Researcher: How does a small helical binder grip a surface where greasy side chains lie among charged ones? It has to cover the former without stranding the latter away from water. Our target is a response regulator transcription factor from an Actinomycetes bacterium.

The target sequence is MADLTPVNVLIAEDHPLFAESVEALLSSEKKIRVIGRAENGEEAARLASDLRPDVVLMDISMPVLDGFEAARQIREALPDTCILFLTGSNSPADLEQADAAGASGYVTKDRIATELVDAIFDAASC

The starting binder, 85 residues long, is DEKEFWEKFMAFMEEVMRNGMSSEEFKREVEKFAEEFFERGFDYEVALRFLKELRRRDFSPEEREVFLAFFLRLSFLMQRRERLQ

Computed backbone of the complex, before any changes:
Amino acid sequence: MADLTPVNVLIAEDHPLFAESVEALLSSEKKIRVIGRAENGEEAARLASDLRPDVVLMDISMPVLDGFEAARQIREALPDTCILFLTGSNSPADLEQADAAGASGYVTKDRIATELVDAIFDAASC
Amino acid sequence: DEKEFWEKFMAFMEEVMRNGMSSEEFKREVEKFAEEFFERGFDYEVALRFLKELRRRDFSPEEREVFLAFFLRLSFLMQRRERLQ
């Protein structure tokens, strides 16, 4: 039975297999609802403004508008929307930029299967 | 061919479900699948078709956990390989 208030999630990821895999993972969680998918940072900022998700999963390596800039734009326009970065590595530079962009957290891509769902709930409490 | 790879994947899933597998062993086995995938010249569209077919079938929650972990790891490895080229 679904609870009263699922967390609305927007996925911002340009790689179709990865985006499909993440959505599939989240679709088995009754307290999470994926309400959109964006393929680049510009689309992510636009869809976030339209859909007002609780959490945006943001791949930092997307083309066009990079994920850090998209996150800054979303945070300025939608202070109630939390950003959770998906990173390809533990690069100290990427982690510093994630923090500077106002992220609620990050998950490395190789740990998504075990950590992402909990990270989303943690981010949603911001 | 794609059918042989699919059958290998299904046998792998069955092995994991029957005997279990440590996290480290799982990662090593997925890396072997990824290497074979690349050697055969398969791209993400092949893997995406497999994943969509698996999502359509009626699997147990435990089976879903295994194949989602597999495809999440595979897609990570594919993205990493693309960046090295």

Modeller: All the structures and binding effects here are predictions; none of these binders has been made or tested. The starting design lays its third and fourth helices across the target's helical stretch from Pro16 to Leu25, and also reaches target Lys109, Asp110, Ile112 and Ala113.

Researcher: Take K52R/L68I. Binder Lys52 rests against target Glu20, and binder Leu68 against target Ala24 and Leu25.

Modeller: Predicted binding is stronger, and this variant becomes the current lead. Arg52 adds a salt bridge to Glu20, while Ile68 keeps the same neighbours. Binder Arg83 loses its hydrogen bond to target Ser61 but escapes the like charge of Lys109. The new bridge may explain the gain, though neither substitution is isolated.

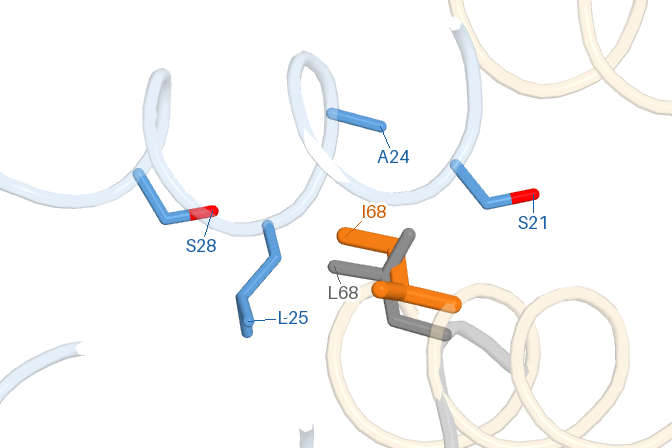
L68I beside target Ala24 and Leu25, with the old side chain gray, the new one orange and target residues blue. The close-ups each come from a single predicted structure, whose polar contacts are dashed; the text goes by what most predictions agree on, which may be fewer bonds.

Researcher: What about A47E/Q79E? Binder Ala47 touches target Leu17, while Gln79 meets target His15 and Phe18 and hydrogen-bonds to Lys109.

Modeller: The predicted effect is strongly negative, and no reliable binding arrangement emerges. Both substitutions put charge beside hydrophobic groups, where shedding water is probably costly.

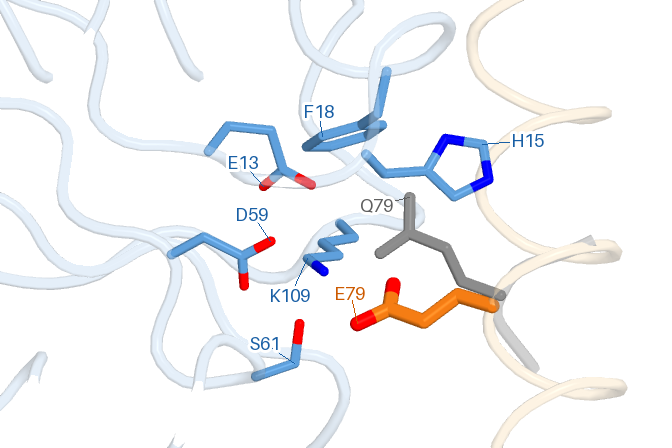
Q79E laid onto the earlier design's pose, near target His15, Phe18 and Lys109.

Researcher: And K27R/E65R? Neither binder position has a steady contact with the target.

Modeller: It comes out behind in the prediction. Arg27 forms a salt bridge with target Asp110, Arg65 finds no lasting partner, and binder Arg83 returns to target Ser61 and Lys109. These contacts don't clearly explain the setback, but an extra salt bridge evidently guarantees nothing.

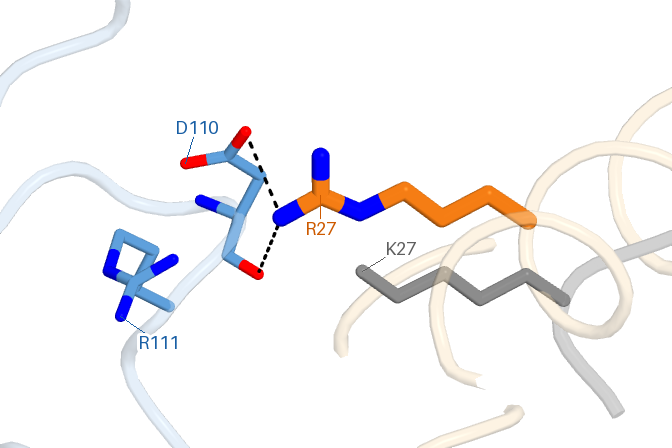
K27R with target Asp110 and Arg111.

Researcher: Consider Y44F/A47L/R55F/L72F. Binder Tyr44 touches target Pro16, and Ala47 touches Leu17. Arg55 pairs with target Glu20 and leans on Ala24, while Leu72 nestles among Phe18, Ser21, Val22, Ile112 and Ala113.

Modeller: The calculation heavily disfavors it and cannot place the binder with confidence. Extra bulk at 47 or 72 may crowd the interface, and phenylalanine at 55 cannot form a salt bridge.

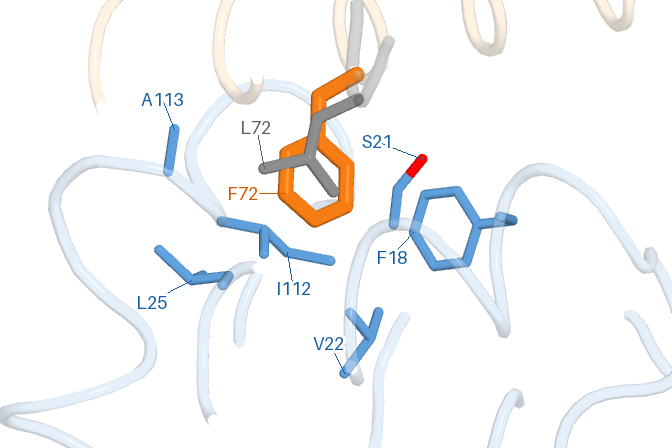
L72F among target Phe18, Val22, Ile112 and Ala113.

Researcher: How does R52H/L72S fare? It replaces the lead's Arg52, paired with target Glu20, and Leu72 in that hydrophobic hollow.

Modeller: It is predicted to be very damaging. His52 only grazes Glu20, and Ser72 retains just Phe18 of the leucine's partners. A shorter, mostly neutral histidine and an underfilled hollow could both contribute.

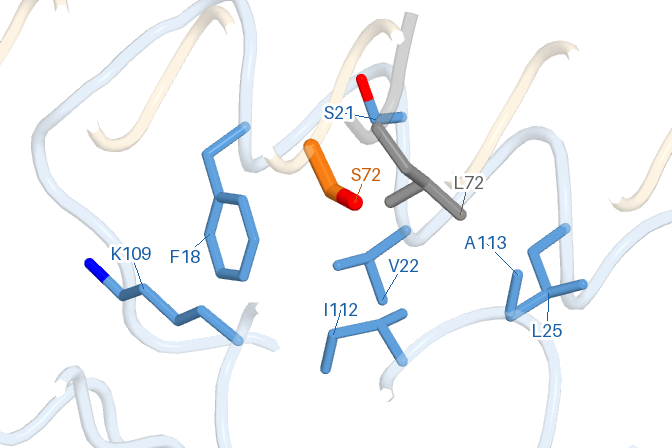
L72S with target Phe18, Val22 and Ile112.

Researcher: In L48Q/F76N, the binder's outgoing Leu48 covers target Leu17 and Glu20, and Phe76 lies against Lys109 and Asp110.

Modeller: Predicted binding is much weaker. Gln48 hydrogen-bonds to Glu20 but leaves Leu17, Asn76 hardly reaches Lys109, and binder Arg55 loses its salt bridge. The new polar contact seems poor compensation for the lost packing.

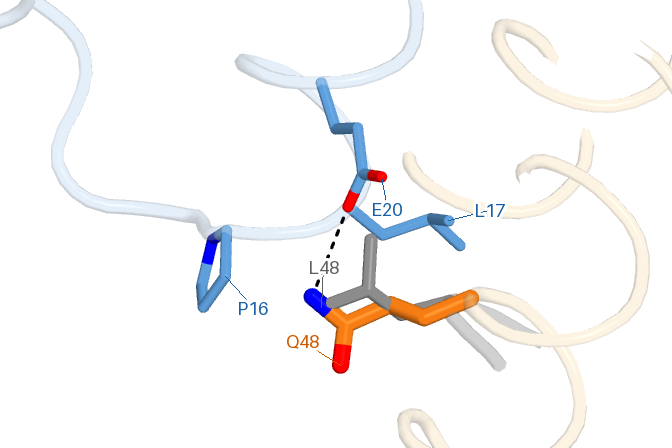
L48Q near target Pro16, Leu17 and Glu20.

Researcher: What happens with R55S/S75F? Binder Arg55 bridges to target Glu20, and Ser75 sits against target Leu17 and Phe18.

Modeller: This variant falls far behind in the prediction, without a dependable docked structure. Serine cannot replace the arginine's charge or reach, and a ring may not fit where the small Ser75 sits.

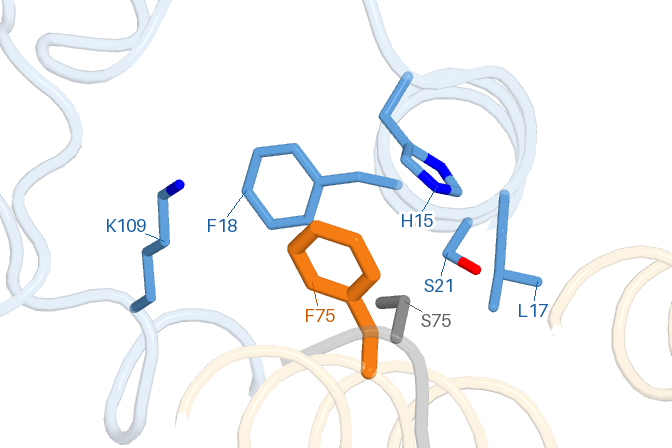
S75F beside target Leu17 and Phe18.

Researcher: R55E/F71Y changes that same arginine, along with binder Phe71, which only brushes target Leu17 and Ser21.

Modeller: It is strongly disfavored by the calculation, which leaves the binder's placement uncertain. Glu55 would face target Glu20 with a like charge, a plausible source of repulsion. The tyrosine's share can't be separated out.

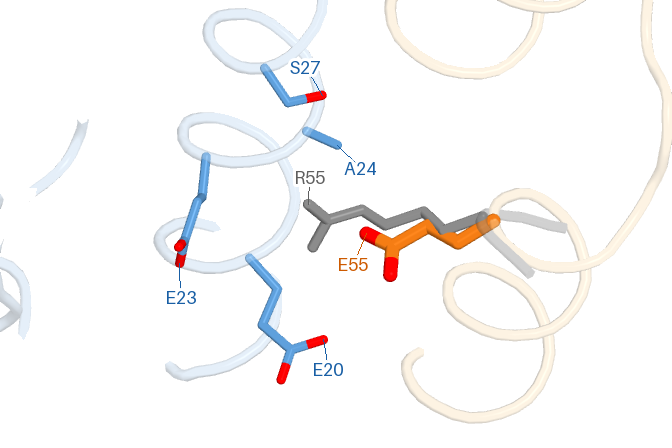
R55E near target Glu20, Glu23 and Ala24.

Researcher: And Y44E/L72A/F76Y/Q79A? Binder Tyr44 meets target Pro16, Leu72 fills the hollow, Phe76 covers Lys109 and Asp110, and Gln79 contacts His15, Phe18 and Lys109.

Modeller: The predicted effect is sharply negative. Glu44 gains a hydrogen bond to the backbone of target Leu17, but Ala72 keeps only Phe18, Ala79 only His15, and Tyr76 merely skims Gly88 and Lys109. Thinner packing along the binder's fourth helix probably outweighs the gain.

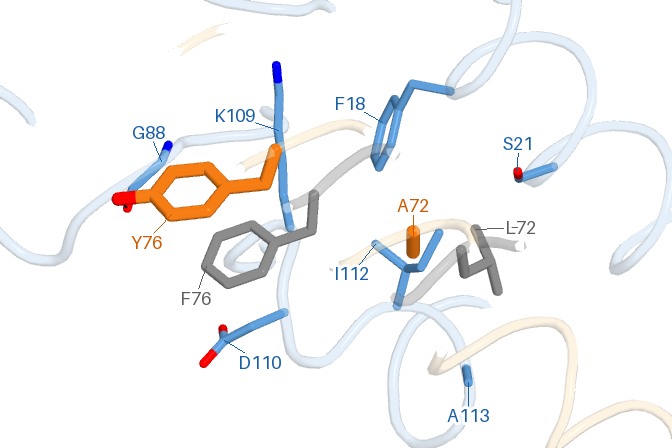
L72A and F76Y with target Phe18, Lys109 and Ile112.

Researcher: What of R55H/M78T? Besides Arg55, partner of target Glu20 and Ala24, it changes binder Met78, in faint contact with target His15 and Leu17.

Modeller: Binding is predicted to be far weaker. His55 has no stable contact, Thr78 just brushes His15, and binder Arg52 no longer lies snugly against Glu20. Since Met78 touches so little, the missing arginine is the likelier cause.

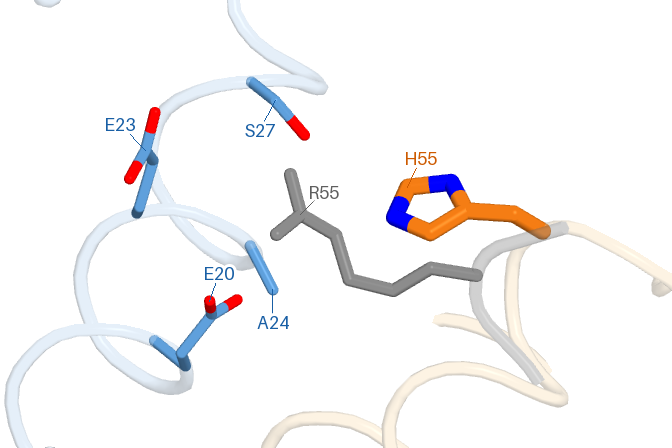
R55H near target Glu20 and Ala24.

Researcher: Now R52H/I68W/L72I/F76D. In the lead, Arg52 pairs with target Glu20, Ile68 touches Ala24 and Leu25, Leu72 occupies the hollow, and Phe76 meets Lys109 and Asp110.

Modeller: The prediction puts it well behind. His52 makes a hydrogen bond in place of the salt bridge, and Trp68 keeps its predecessor's neighbours. Ile72 holds only Phe18 and Ile112, and Asp76 scarcely meets Lys109. Isoleucine branches closer to the backbone than leucine, so shape may matter at 72 as well as greasiness.

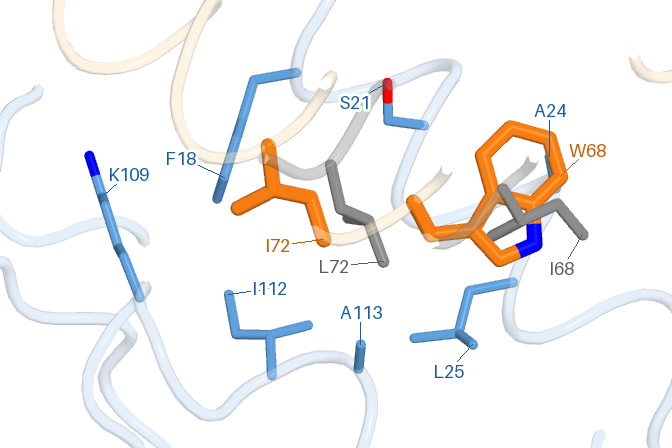
L72I and I68W with target Phe18, Ala24, Leu25 and Ile112.

Researcher: How about I68L/L72N/F76L/M78Q? Binder Ile68 lies on target Ala24 and Leu25, Leu72 in the hollow, Phe76 by Lys109 and Asp110, and Met78 lightly on His15 and Leu17.

Modeller: The calculation disfavors it by a wide margin and yields no trustworthy complex. I suspect Asn72, a polar amide in largely nonpolar surroundings, but the other substitutions cannot be judged individually.

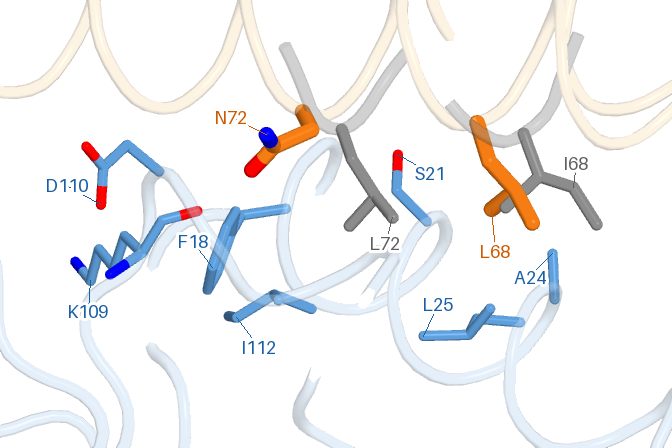
I68L and L72N laid onto the earlier design's pose, near target Phe18, Leu25 and Ile112.

Researcher: L48F/R55N replaces binder Leu48, over target Leu17 and Glu20, and Arg55, by Glu20 and Ala24. What follows?

Modeller: A large drop in predicted binding. Phe48 keeps the leucine's partners, but Asn55 makes no lasting contact. Binder Tyr44, Leu51 and Arg52 also lose packing, so the third helix may sit less well with the larger ring or without the arginine.

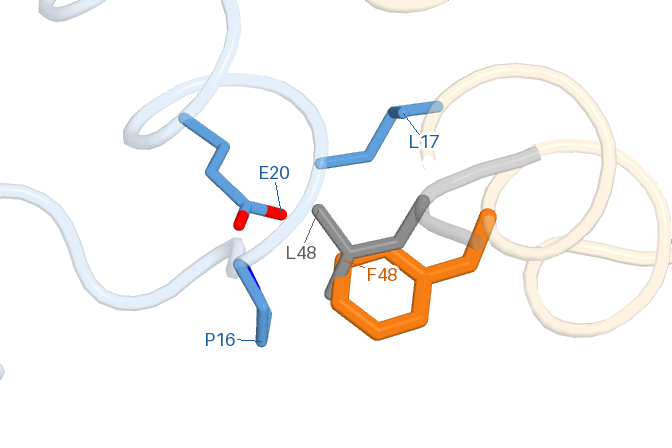
L48F with target Pro16, Leu17 and Glu20.

Researcher: And S75E/M78Y? Binder Ser75 adjoins target Leu17 and Phe18, while Met78 grazes His15 and Leu17.

Modeller: The pair is predicted to be severely damaging. Glu75 adds contact with His15 and a hydrogen bond to the backbone of Phe18, and Tyr78 settles on Leu17. However, binder Leu48 and Arg52 lose packing against target Glu20, and Leu72 lets go of Val22. The larger side chains may shift the binder out of its fit.

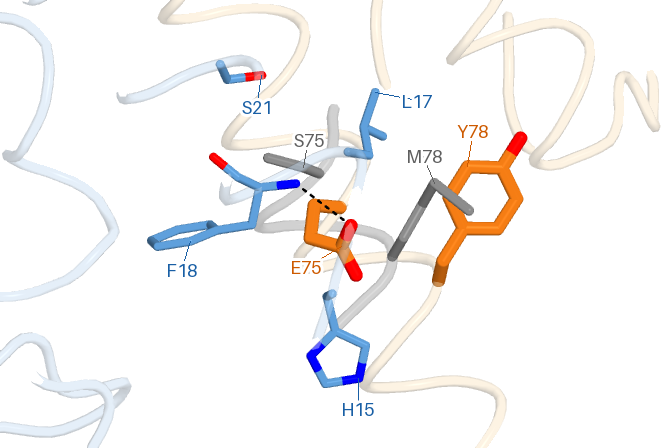
S75E and M78Y with target His15, Leu17 and Phe18.

Researcher: Take Y44S/E53A/F76L/Q79M. Binder Tyr44 touches target Pro16, and Glu53 has no steady partner. Phe76 meets target Lys109 and Asp110, while Gln79 lies on His15 and Phe18 and hydrogen-bonds to Lys109.

Modeller: This variant is favored by the calculation and becomes the current lead. Leu76 keeps its predecessor's partners and adds Phe18. Met79 stays on His15 and Phe18, giving up the hydrogen bond. Ser44 makes only glancing contact, and Ala53 nothing steady. Binder Leu48 now reaches target Pro16, and Glu82 hydrogen-bonds to His15, although Arg52 nears the like-charged target Arg37. Better nonpolar cover of Phe18 is a plausible reason, but the credit belongs to the set. Leu76 also appears in the disfavored variant containing Asn72, so it is not sufficient in itself.

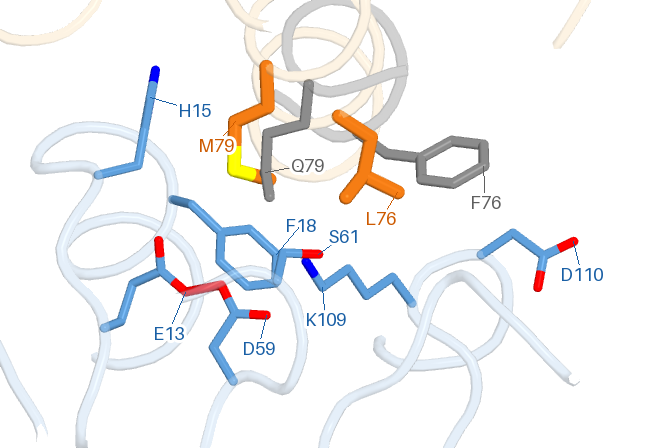
Q79M and F76L with target His15, Phe18, Lys109 and Asp110.

Researcher: What about I68F/F71Y/L76Y/R83V on that lead? Binder Ile68 touches target Ala24 and Leu25, Phe71 brushes Leu17 and Ser21, and Leu76 meets Phe18, Lys109 and Asp110. Arg83 has no regular contact.

Modeller: It comes out far behind in the prediction, with no convincing binding mode. Added bulk along the fourth helix may prevent a close approach, though no single substitution can be blamed.

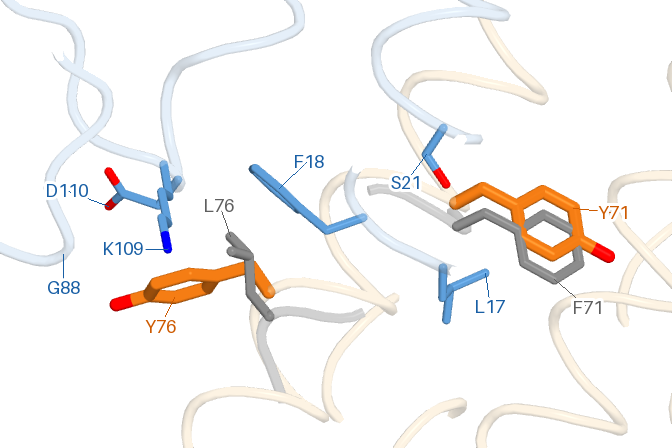
L76Y and F71Y with target Leu17, Phe18 and Lys109.

Researcher: And A47L/F71Y/M79E/E82H? Binder Ala47 and Phe71 lie by target Leu17, Met79 covers His15 and Phe18, and Glu82 hydrogen-bonds to His15.

Modeller: The predicted effect is heavily negative, and the binder's position is unresolved. As in earlier variants, Leu47 may be too large, and Glu79 would bring charge against Phe18. Tyr71 recurs too, always with other substitutions, so its role remains uncertain.

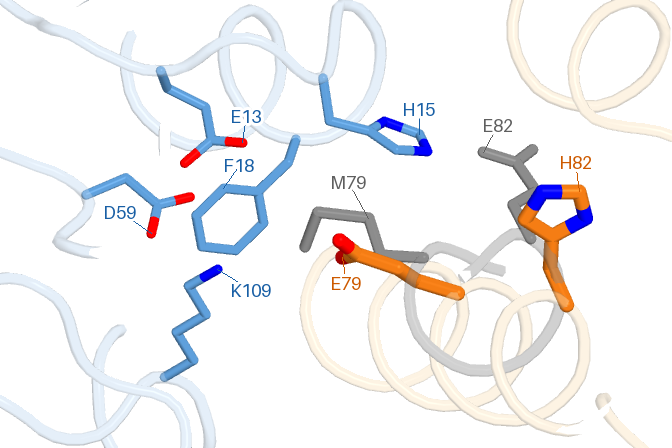
M79E and E82H near target His15, Phe18 and Lys109.

Researcher: Which design is best overall?

Modeller: The one combining K52R/L68I with Y44S/E53A/F76L/Q79M. Its predicted binding is much stronger than the starting design's, and its interface is modelled with confidence.

Its sequence is DEKEFWEKFMAFMEEVMRNGMSSEEFKREVEKFAEEFFERGFDSEVALRFLRALRRRDFSPEEREVFIAFFLRLSLLMMRRERLQ

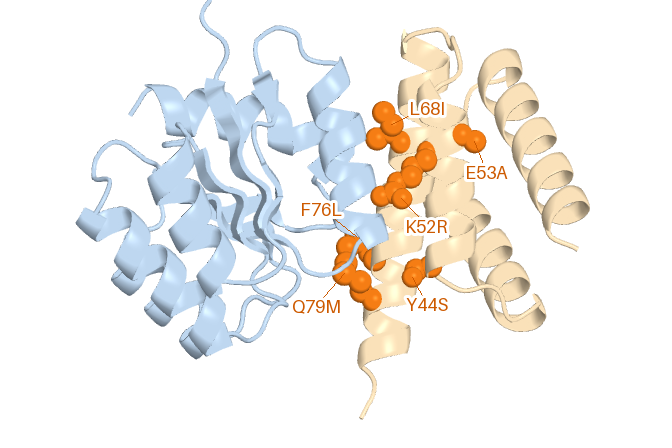
The whole final complex, with the target pale blue, the binder pale orange and side chains that differ from the start as orange spheres.

Researcher: So what does this target want from a binder?

Modeller: The predictions favor a closely fitted aliphatic core with positive charge beside it. Binder Leu72 fills the hollow around target Phe18, Val22 and Ile112, and every variant replacing it falls far behind. Leu76 and Met79 extend the cover over Phe18, Leu48 spans Pro16, Leu17 and Glu20, Leu51 meets Glu20 and Ser21, and Ile68 lies on Ala24 and Leu25. Binder positions 47 and 75, against target Leu17, appear to need small side chains. Arginines at 52 and 55 pair with target Glu20, and binder Glu82 offers a hydrogen bond to His15.

Because the substitutions come in groups, these preferences are inferences. The predictions argue against removing Arg55, putting acids or extra bulk against target Leu17 and Phe18, and trading core packing for a stray hydrogen bond.